Biochemist: This site mixes greasy helical surface with amides, hydroxyls and an acidic side chain, so a binder has to cover hydrocarbon without stranding polar groups. The target is a bifunctional inhibitor/plant lipid transfer protein/seed storage helical domain-containing protein from flowering plants. The binder is an antibody Fv, numbered sequentially along each chain.

Target: MAIMNINSMMVLAFFAMTGILISSDHVARGQGCQGDLQGLITQCARFVQRAGPQKDPSQECCSVIKSVDIPCVCKYITGEIEAVVDMGKVVHVAASCGKPLDHGMKCGSYTVP

Starting Fv: VH: QVQLQESGPGLVKPSETLSLTCTVSGFSVSGGSWHWVRQAPGKGLEWLGVILKGGLPIYNTPFTSRLTISVDTSKNQFSLKLSSVTAADTAVYYCARSREQYLDHWGQGTLVTVSS VL: EIVLTQSPDFQSVTPKEKVTITCRASQSVLKYLHWYQQKPDQSPKLLIKHASTLVSGIPSRFSGSGSGTDFTLTINSLEAEDAATYYCQQGPSILWTFGQGTKLEIK

Co-folded model of the target and the binder:
Amino acid sequence: MAIMNINSMMVLAFFAMTGILISSDHVARGQGCQGDLQGLITQCARFVQRAGPQKDPSQECCSVIKSVDIPCVCKYITGEIEAVVDMGKVVHVAASCGKPLDHGMKCGSYTVP
Amino acid sequence: QVQLQESGPGLVKPSETLSLTCTVSGFSVSGGSWHWVRQAPGKGLEWLGVILKGGLPIYNTPFTSRLTISVDTSKNQFSLKLSSVTAADTAVYYCARSREQYLDHWGQGTLVTVSS
Amino acid sequence: EIVLTQSPDFQSVTPKEKVTITCRASQSVLKYLHWYQQKPDQSPKLLIKHASTLVSGIPSRFSGSGSGTDFTLTINSLEAEDAATYYCQQGPSILWTFGQGTKLEIK
Repeated sequence: MAIMNINSMMVLAFFAMTGILISSDHVARGQGCQGDLQGLITQCARFVQRAGPQKDPSQECCSVIKSVDIPCVCKYITGEIEAVVDMGKVVHVAASCGKPLDHGMKCGSYTVP
Repeated sequence: QVQLQESGPGLVKPSETLSLTCTVSGFSVSGGSWHWVRQAPGKGLEWLGVILKGGLPIYNTPFTSRLTISVDTSKNQFSLKLSSVTAADTAVYYCARSREQYLDHWGQGTLVTVSS
Repeated sequence: EIVLTQSPDFQSVTPKEKVTITCRASQSVLKYLHWYQQKPDQSPKLLIKHASTLVSGIPSRFSGSGSGTDFTLTINSLEAEDAATYYCQQGPSILWTFGQGTKLEIK
């Protein structure tokens, strides 16, 4: 899963105070996706990277996945992320966390089976 | 032909924000993925993060709350901001370009000292 | 996090000798393991990409081998100018890591 830098609540509030109108989702400059995207990388990257075996996600990874707008994140996936992320593992992790991805959903160039 | 050069203050006070810029020549900043790596005196290389082609930043775990990497396409530059610095952030900072998961071009490095 | 452990940390070597440096990854990185040379007061320079591909302009005395978790950088006939610190780096994970470095000095 590609990860966008959504800064902590303090950073989001800082950007709002510098003149960007609005909800905390909108103050995440350059990402525009709800949820802790850096936490997604920190807690989940090891479960979805191409290197290494498929593993069930940790409780911490699942907690972050439940807070993140995955369809939004999928708009930002580039070829560089697709080269290092195993999308089959992404589907496995999402399902294991109780947030299965919809059949036919697009994420970068990948279509969820 | 691709050249990268770091610039910014060499001295930063504790608790302030370290801010560096990397100027890219011979290649469009919008076409690449751009990294920051640092090296504390006498120590090894530490990967800080990348901003990918397309604008997605990815930060190494210890830095997620303090680090911002951004791109300025009009100046063909990318930058680093590291907030709340301490003496442990004293290091030579390198900017670099990635290709196929390796760093093929590096800047010359700039020493940043965090001191009162 | 994928930890890269280099061995040895330090080696004092005689010119013309064969030098071997190892890098072990805590998980498979396939062939996405790269080697850099850093001379004193200089930026790192890429030597070998994808475990074994020598970068253009790097002397042929340098070679790399390995895949998965165990990798080797070899300097077949050491030159005085090869005194430097050598780093391995993995890229197939989303979060990149470097080995701790191997410093070579000339006896």

How do they meet?

Structural biologist: All structures here are predictions, and every outcome is computed from them rather than measured. I label binder residues VH or VL; the rest are the target's. VH S33 hydrogen-bonds to E80, and the CDR-H2 backbone to Q38. VH L52 lies against I81, VH I58 and VL L95 against I41, and VL I94 against A45 and V85.

Biochemist: What does the first trial, VL S28->F with VL L95->I, do?

Structural biologist: It ranks far worse than the start. VL S28 in CDR-L1 originally grazes A51 and G52, while VL L95 in CDR-L3 meets I41. The variant cannot be placed reliably, so I have no new contacts to interpret and cannot blame either edit alone.

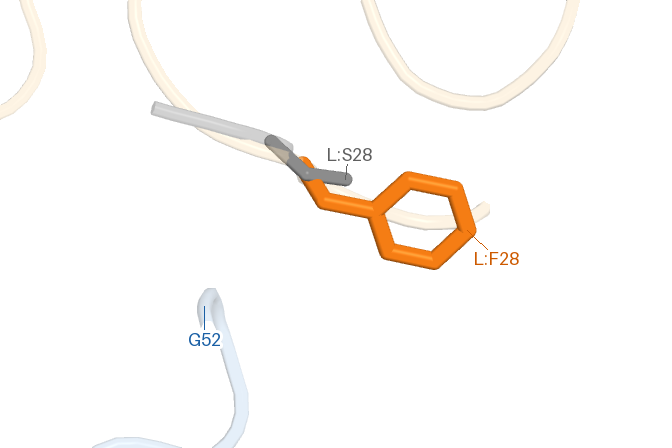
VL S28->F beside target G52, with the old side chain gray, the new one orange and target residues blue. Dashes in these pictures mark polar contacts in a single prediction; only those that persist from model to model count as bonds in the text.

Biochemist: And VL I94->L?

Structural biologist: That is predicted to boost binding and becomes the current lead. This CDR-L3 residue trades A45 for V84 while keeping V85. The pose shifts, and VL L30 reaches A51. Moving the branch away from the backbone may fit this hydrophobic patch better.

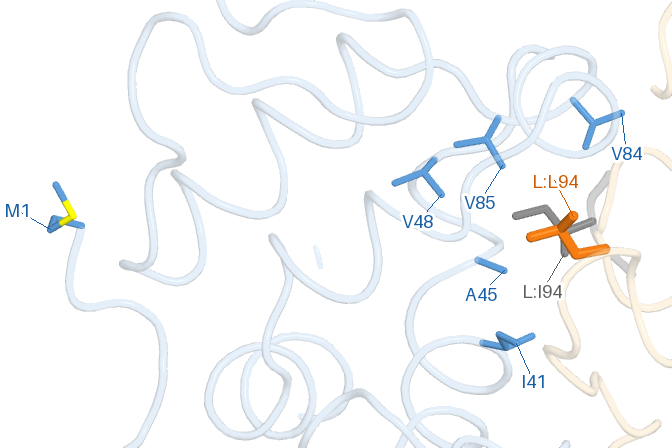
VL I94->L among target I41, A45, V84 and V85.

Biochemist: What about VH G54->N with VL Y32->L?

Structural biologist: The pair ranks better, and both carry forward. In CDR-H2, glycine only brushes Y76, whereas asparagine hydrogen-bonds to its backbone and rests against T78. The CDR-L1 edit swaps a faint contact with A83 for one with V84. Elsewhere, VL L94 gains I41, and VH Q101 loses a bond to the E80 backbone. The asparagine's contacts could explain the gain, but the edits are not separated.

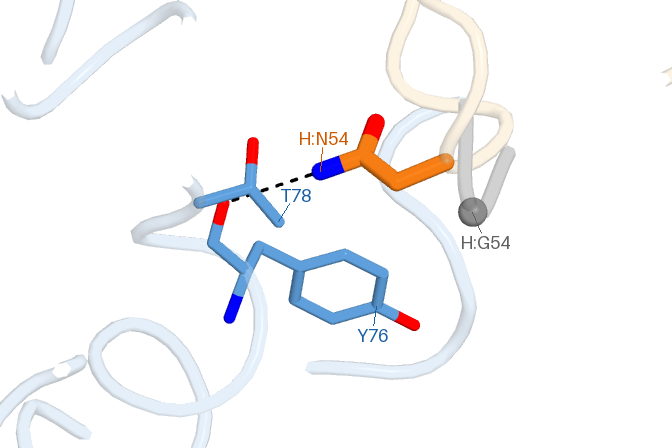
VH G54->N with target Y76 and T78.

Biochemist: How does VH S33->G fare?

Structural biologist: It is expected to hurt, so serine stays. Without the hydroxyl, this CDR-H1 position loses its hydrogen bond and hardly reaches E80, probably leaving the carboxylate short of a partner.

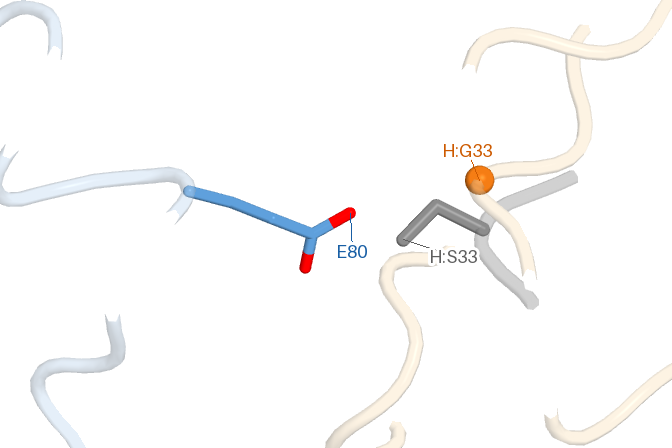
VH S33->G beside target E80.

Biochemist: And VH Y59->D?

Structural biologist: It ranks worse than the current lead. Both residues lie against Q38 and bond to it through the CDR-H2 backbone, so the contacts do not explain the drop. The cost of partly burying a charge is one possibility.

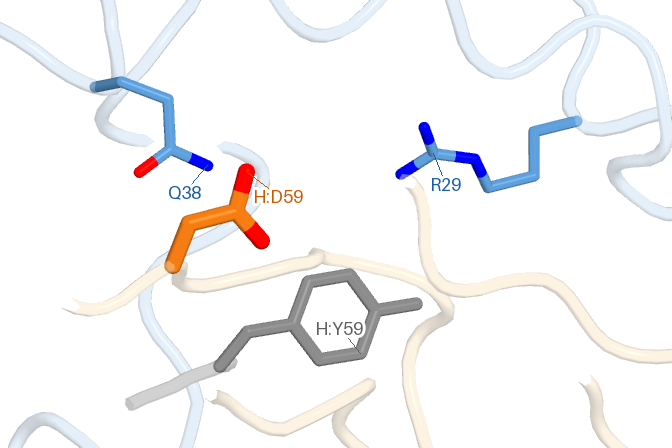
VH Y59->D with target R29 and Q38.

Biochemist: What comes of VH N54->K?

Structural biologist: It is predicted to be beneficial and joins the current lead. Lysine gives up the bond to the Y76 backbone but lies against both Y76 and T78. VH L56 gains Q31, VH S98 bonds to E80, and VH Q101 recovers its bond to the E80 backbone. A long, flexible chain may cover this surface while letting its neighbours settle.

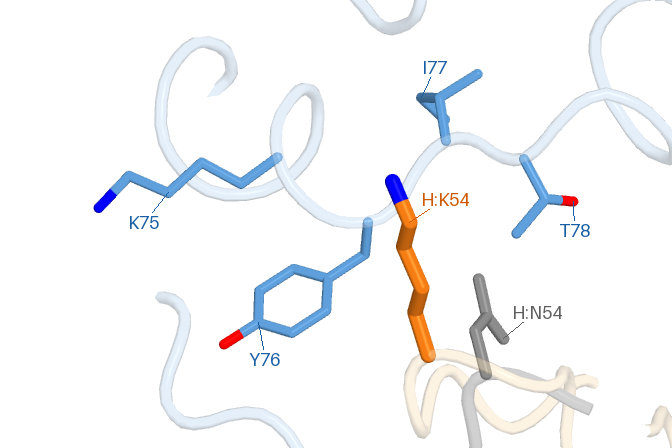
VH N54->K alongside target K75, Y76, I77 and T78.

Biochemist: Suppose VH S33->K comes with VL L95->V?

Structural biologist: Together they are predicted to be strongly deleterious. Lysine touches E80 without serine's hydrogen bond, and the shorter valine scarcely reaches I41. The binder shifts, losing the VH S98 and VH Q101 bonds to E80 and the contact of VH T61 with T42. New bonds from VH K54 to the K75 backbone and from VL Q27 to Q49 apparently cannot compensate. Either edit could be responsible, and neither is kept.

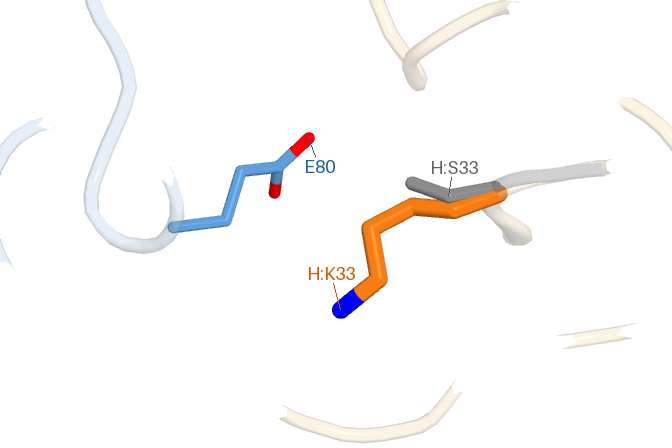
VH S33->K near target E80, with the old binder laid onto the new pose.

Biochemist: What does VL L32->M do?

Structural biologist: It is predicted to be neutral, so leucine remains. Methionine sits against V84, which leucine only skims, but VH L56 loses Q31. The two changes may cancel.

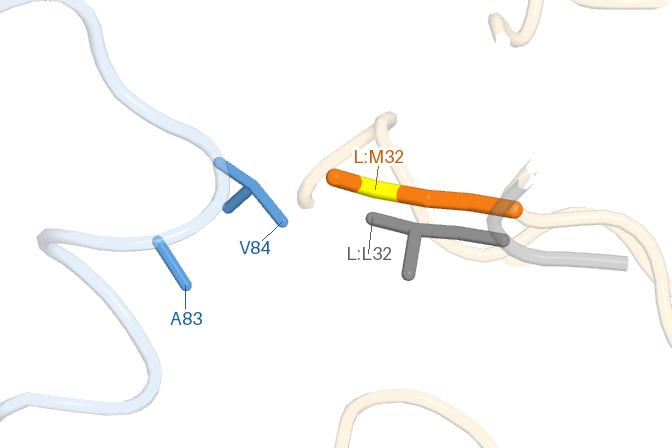
VL L32->M with target A83 and V84.

Biochemist: And VH K54->W?

Structural biologist: That ranks far worse. Tryptophan still meets Y76 and T78, while the framework residue VH T61 leaves T42. The contacts explain little of so large a drop, though a rigid ring or the lost charge might matter.

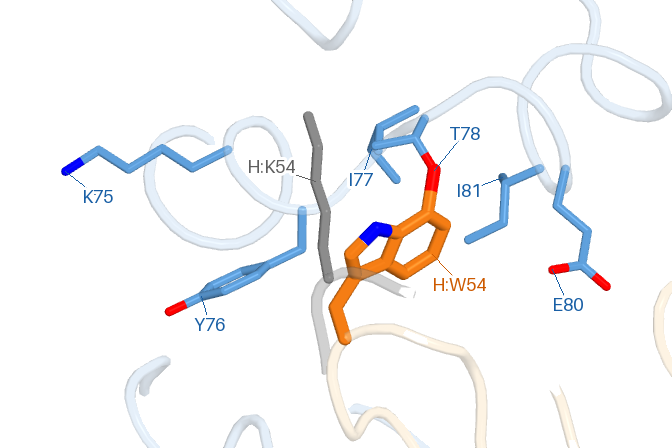
VH K54->W among target Y76, T78, E80 and I81.

Biochemist: How about the trial pairing VH K54->S with VL L32->N?

Structural biologist: It is predicted to diminish binding. The pose moves, serine only grazes Q31, Y76 and T78, and asparagine has no consistent contact where leucine skims V84. Both edits remove hydrocarbon from the interface, but this trial cannot divide the blame.

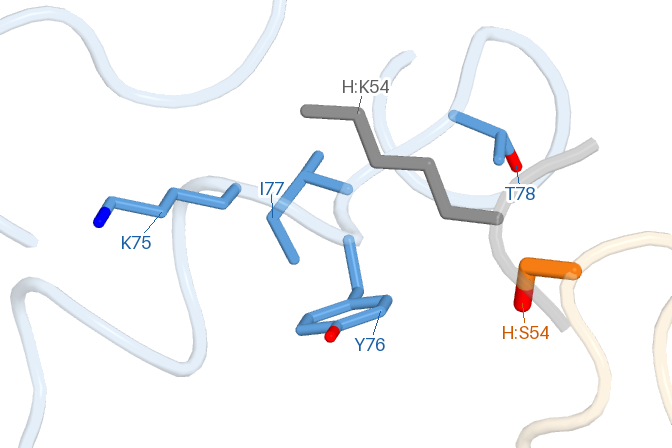
VH K54->S beside target K75, Y76, I77 and T78.

Biochemist: What happens with VH K54->I?

Structural biologist: It is expected to hurt a great deal. Isoleucine keeps T78 but loses Y76, and the pose shifts. VH L56 leaves Q31, and VH S98 and VH Q101 lose their bonds to E80. A shorter, branched hydrocarbon seems a poor substitute for lysine's reach or charge.

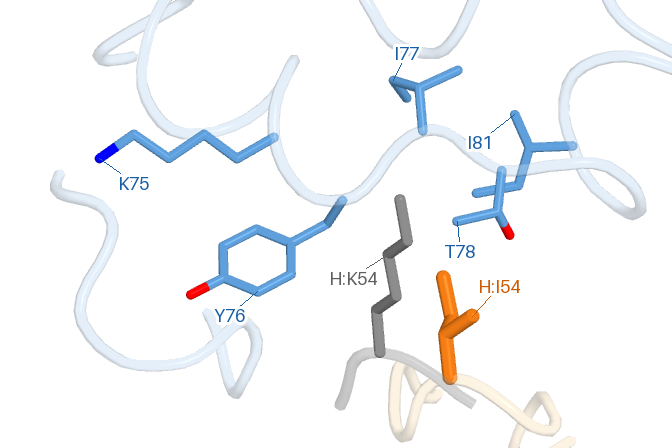
VH K54->I with target K75, Y76, I77, T78 and I81.

Biochemist: And VL L94->K?

Structural biologist: It ranks far worse than the current lead. Leucine nestles against V84 and V85, while the lysine variant has no trustworthy pose. I infer that this nonpolar patch gives a charged amine little in return for shedding water.

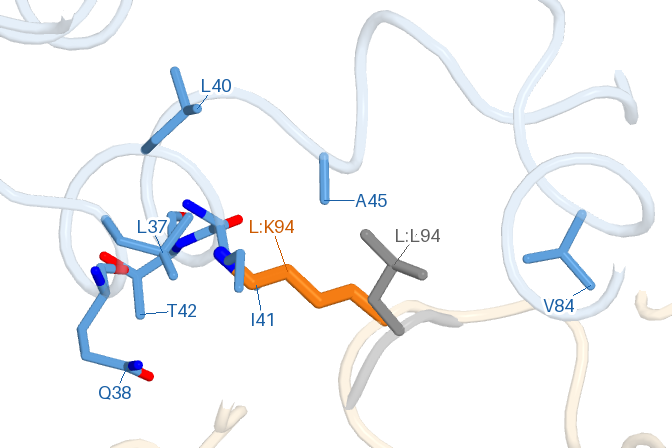
VL L94->K near target I41, A45 and V84, with the variant laid onto the earlier design's pose.

Biochemist: What about VH K54->S alone?

Structural biologist: It is predicted to be deleterious. Lysine's packing gives way to glancing contacts with Y76, T78 and E80. VH L56 loses Q31, and VH S98 its bond to E80. Serine is thus unfavorable even without VL L32->N, plausibly because it is too short.

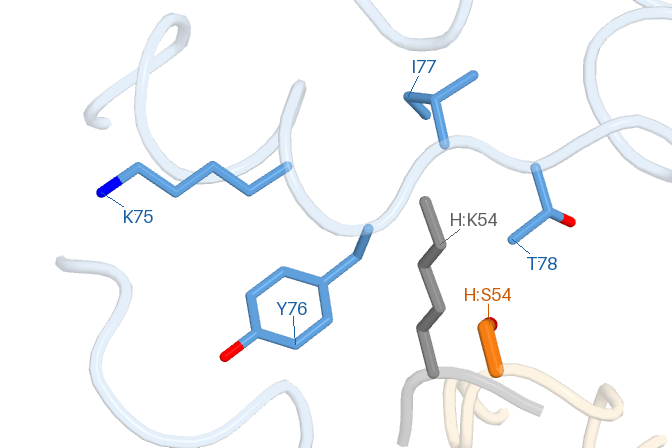
VH K54->S with target K75, Y76, I77 and T78.

Biochemist: Where does VH S33->H land?

Structural biologist: It ranks worse. Histidine leans on E80 without the hydrogen bond, and VH S98 loses its own bond there, although VH Q101 gains one. Taken with glycine and lysine, this suggests that the position needs a small, well-aimed donor.

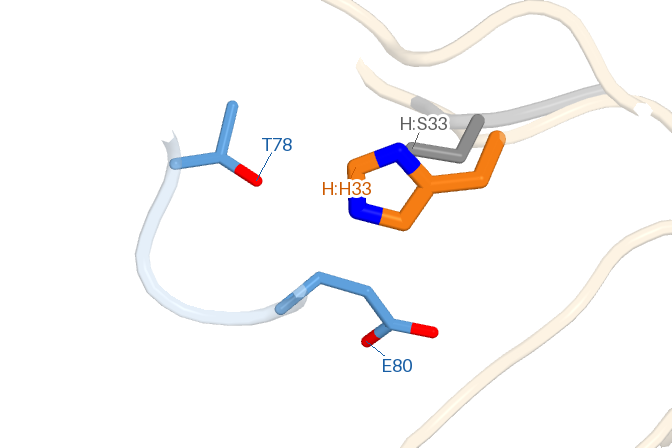
VH S33->H beside target T78 and E80.

Biochemist: And VL P92->S?

Structural biologist: That is expected to help and enters the current lead. Proline only brushes V84, and serine is similarly marginal against A51 and V84. Elsewhere, VL Q27 gains a hydrogen bond to Q49, while VH S98 loses its bond to E80. The benefit may be indirect, with CDR-L3 relaxing once the proline ring is gone.

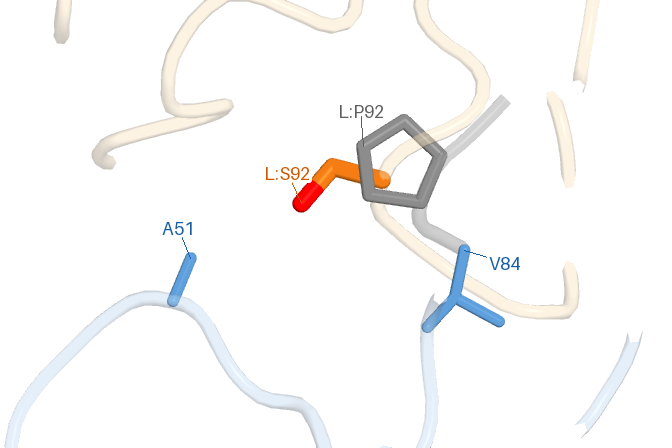
VL P92->S with target A51 and V84.

Biochemist: What does VL L95->W do?

Structural biologist: It is predicted to diminish binding sharply. Tryptophan keeps I41 and adds A45, but the backbones of VH G55 and VH Y59 lose their bonds to Q31 and Q38 respectively, and VH T61 leaves T42. The large ring may wedge VH away from the target.

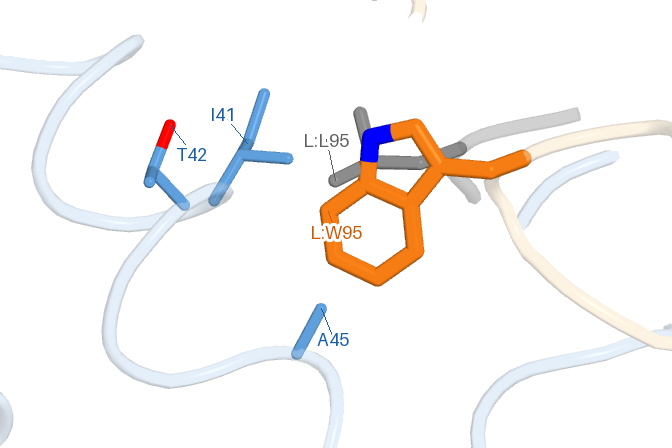
VL L95->W among target I41, T42 and A45.

Biochemist: Which design ranks best overall?

Structural biologist: The one carrying VH G54->K, VL Y32->L, VL P92->S and VL I94->L. It ranks far better than the start, and its interface is confidently predicted.

Final Fv: VH: QVQLQESGPGLVKPSETLSLTCTVSGFSVSGGSWHWVRQAPGKGLEWLGVILKKGLPIYNTPFTSRLTISVDTSKNQFSLKLSSVTAADTAVYYCARSREQYLDHWGQGTLVTVSS VL: EIVLTQSPDFQSVTPKEKVTITCRASQSVLKLLHWYQQKPDQSPKLLIKHASTLVSGIPSRFSGSGSGTDFTLTINSLEAEDAATYYCQQGSSLLWTFGQGTKLEIK

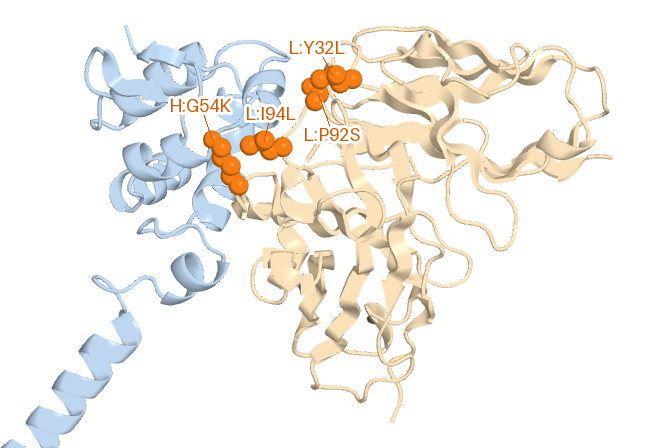
The whole final complex, with the target pale blue, the binder pale orange and side chains that differ from the start as orange spheres.

Biochemist: So what does this target want from a binder?

Structural biologist: The predictions favor a hydrophobic centre of medium-sized aliphatic side chains. VL L94 covers I41, A45, I81, V84 and V85, supported by VL L95 and VH I58 on I41 and by VH L52 on I81. Around that centre, they favor a small donor at VH 33 for E80, flexible lysine at VH 54 along Y76 and T78, tyrosine over aspartate at VH 59, and serine over proline at VL 92. VL 32 accepts leucine or methionine. Hydrogen bonds complete the interface, from the CDR-H2 backbone to Q31 and Q38, from VH Q101 to the E80 backbone, and from VL Q27 to Q49.

They disfavor lysine at VL 94, losing the hydroxyl at VH 33, short or branched replacements for VH K54, and tryptophan at VH 54 or VL 95, where extra bulk comes with lost contacts elsewhere.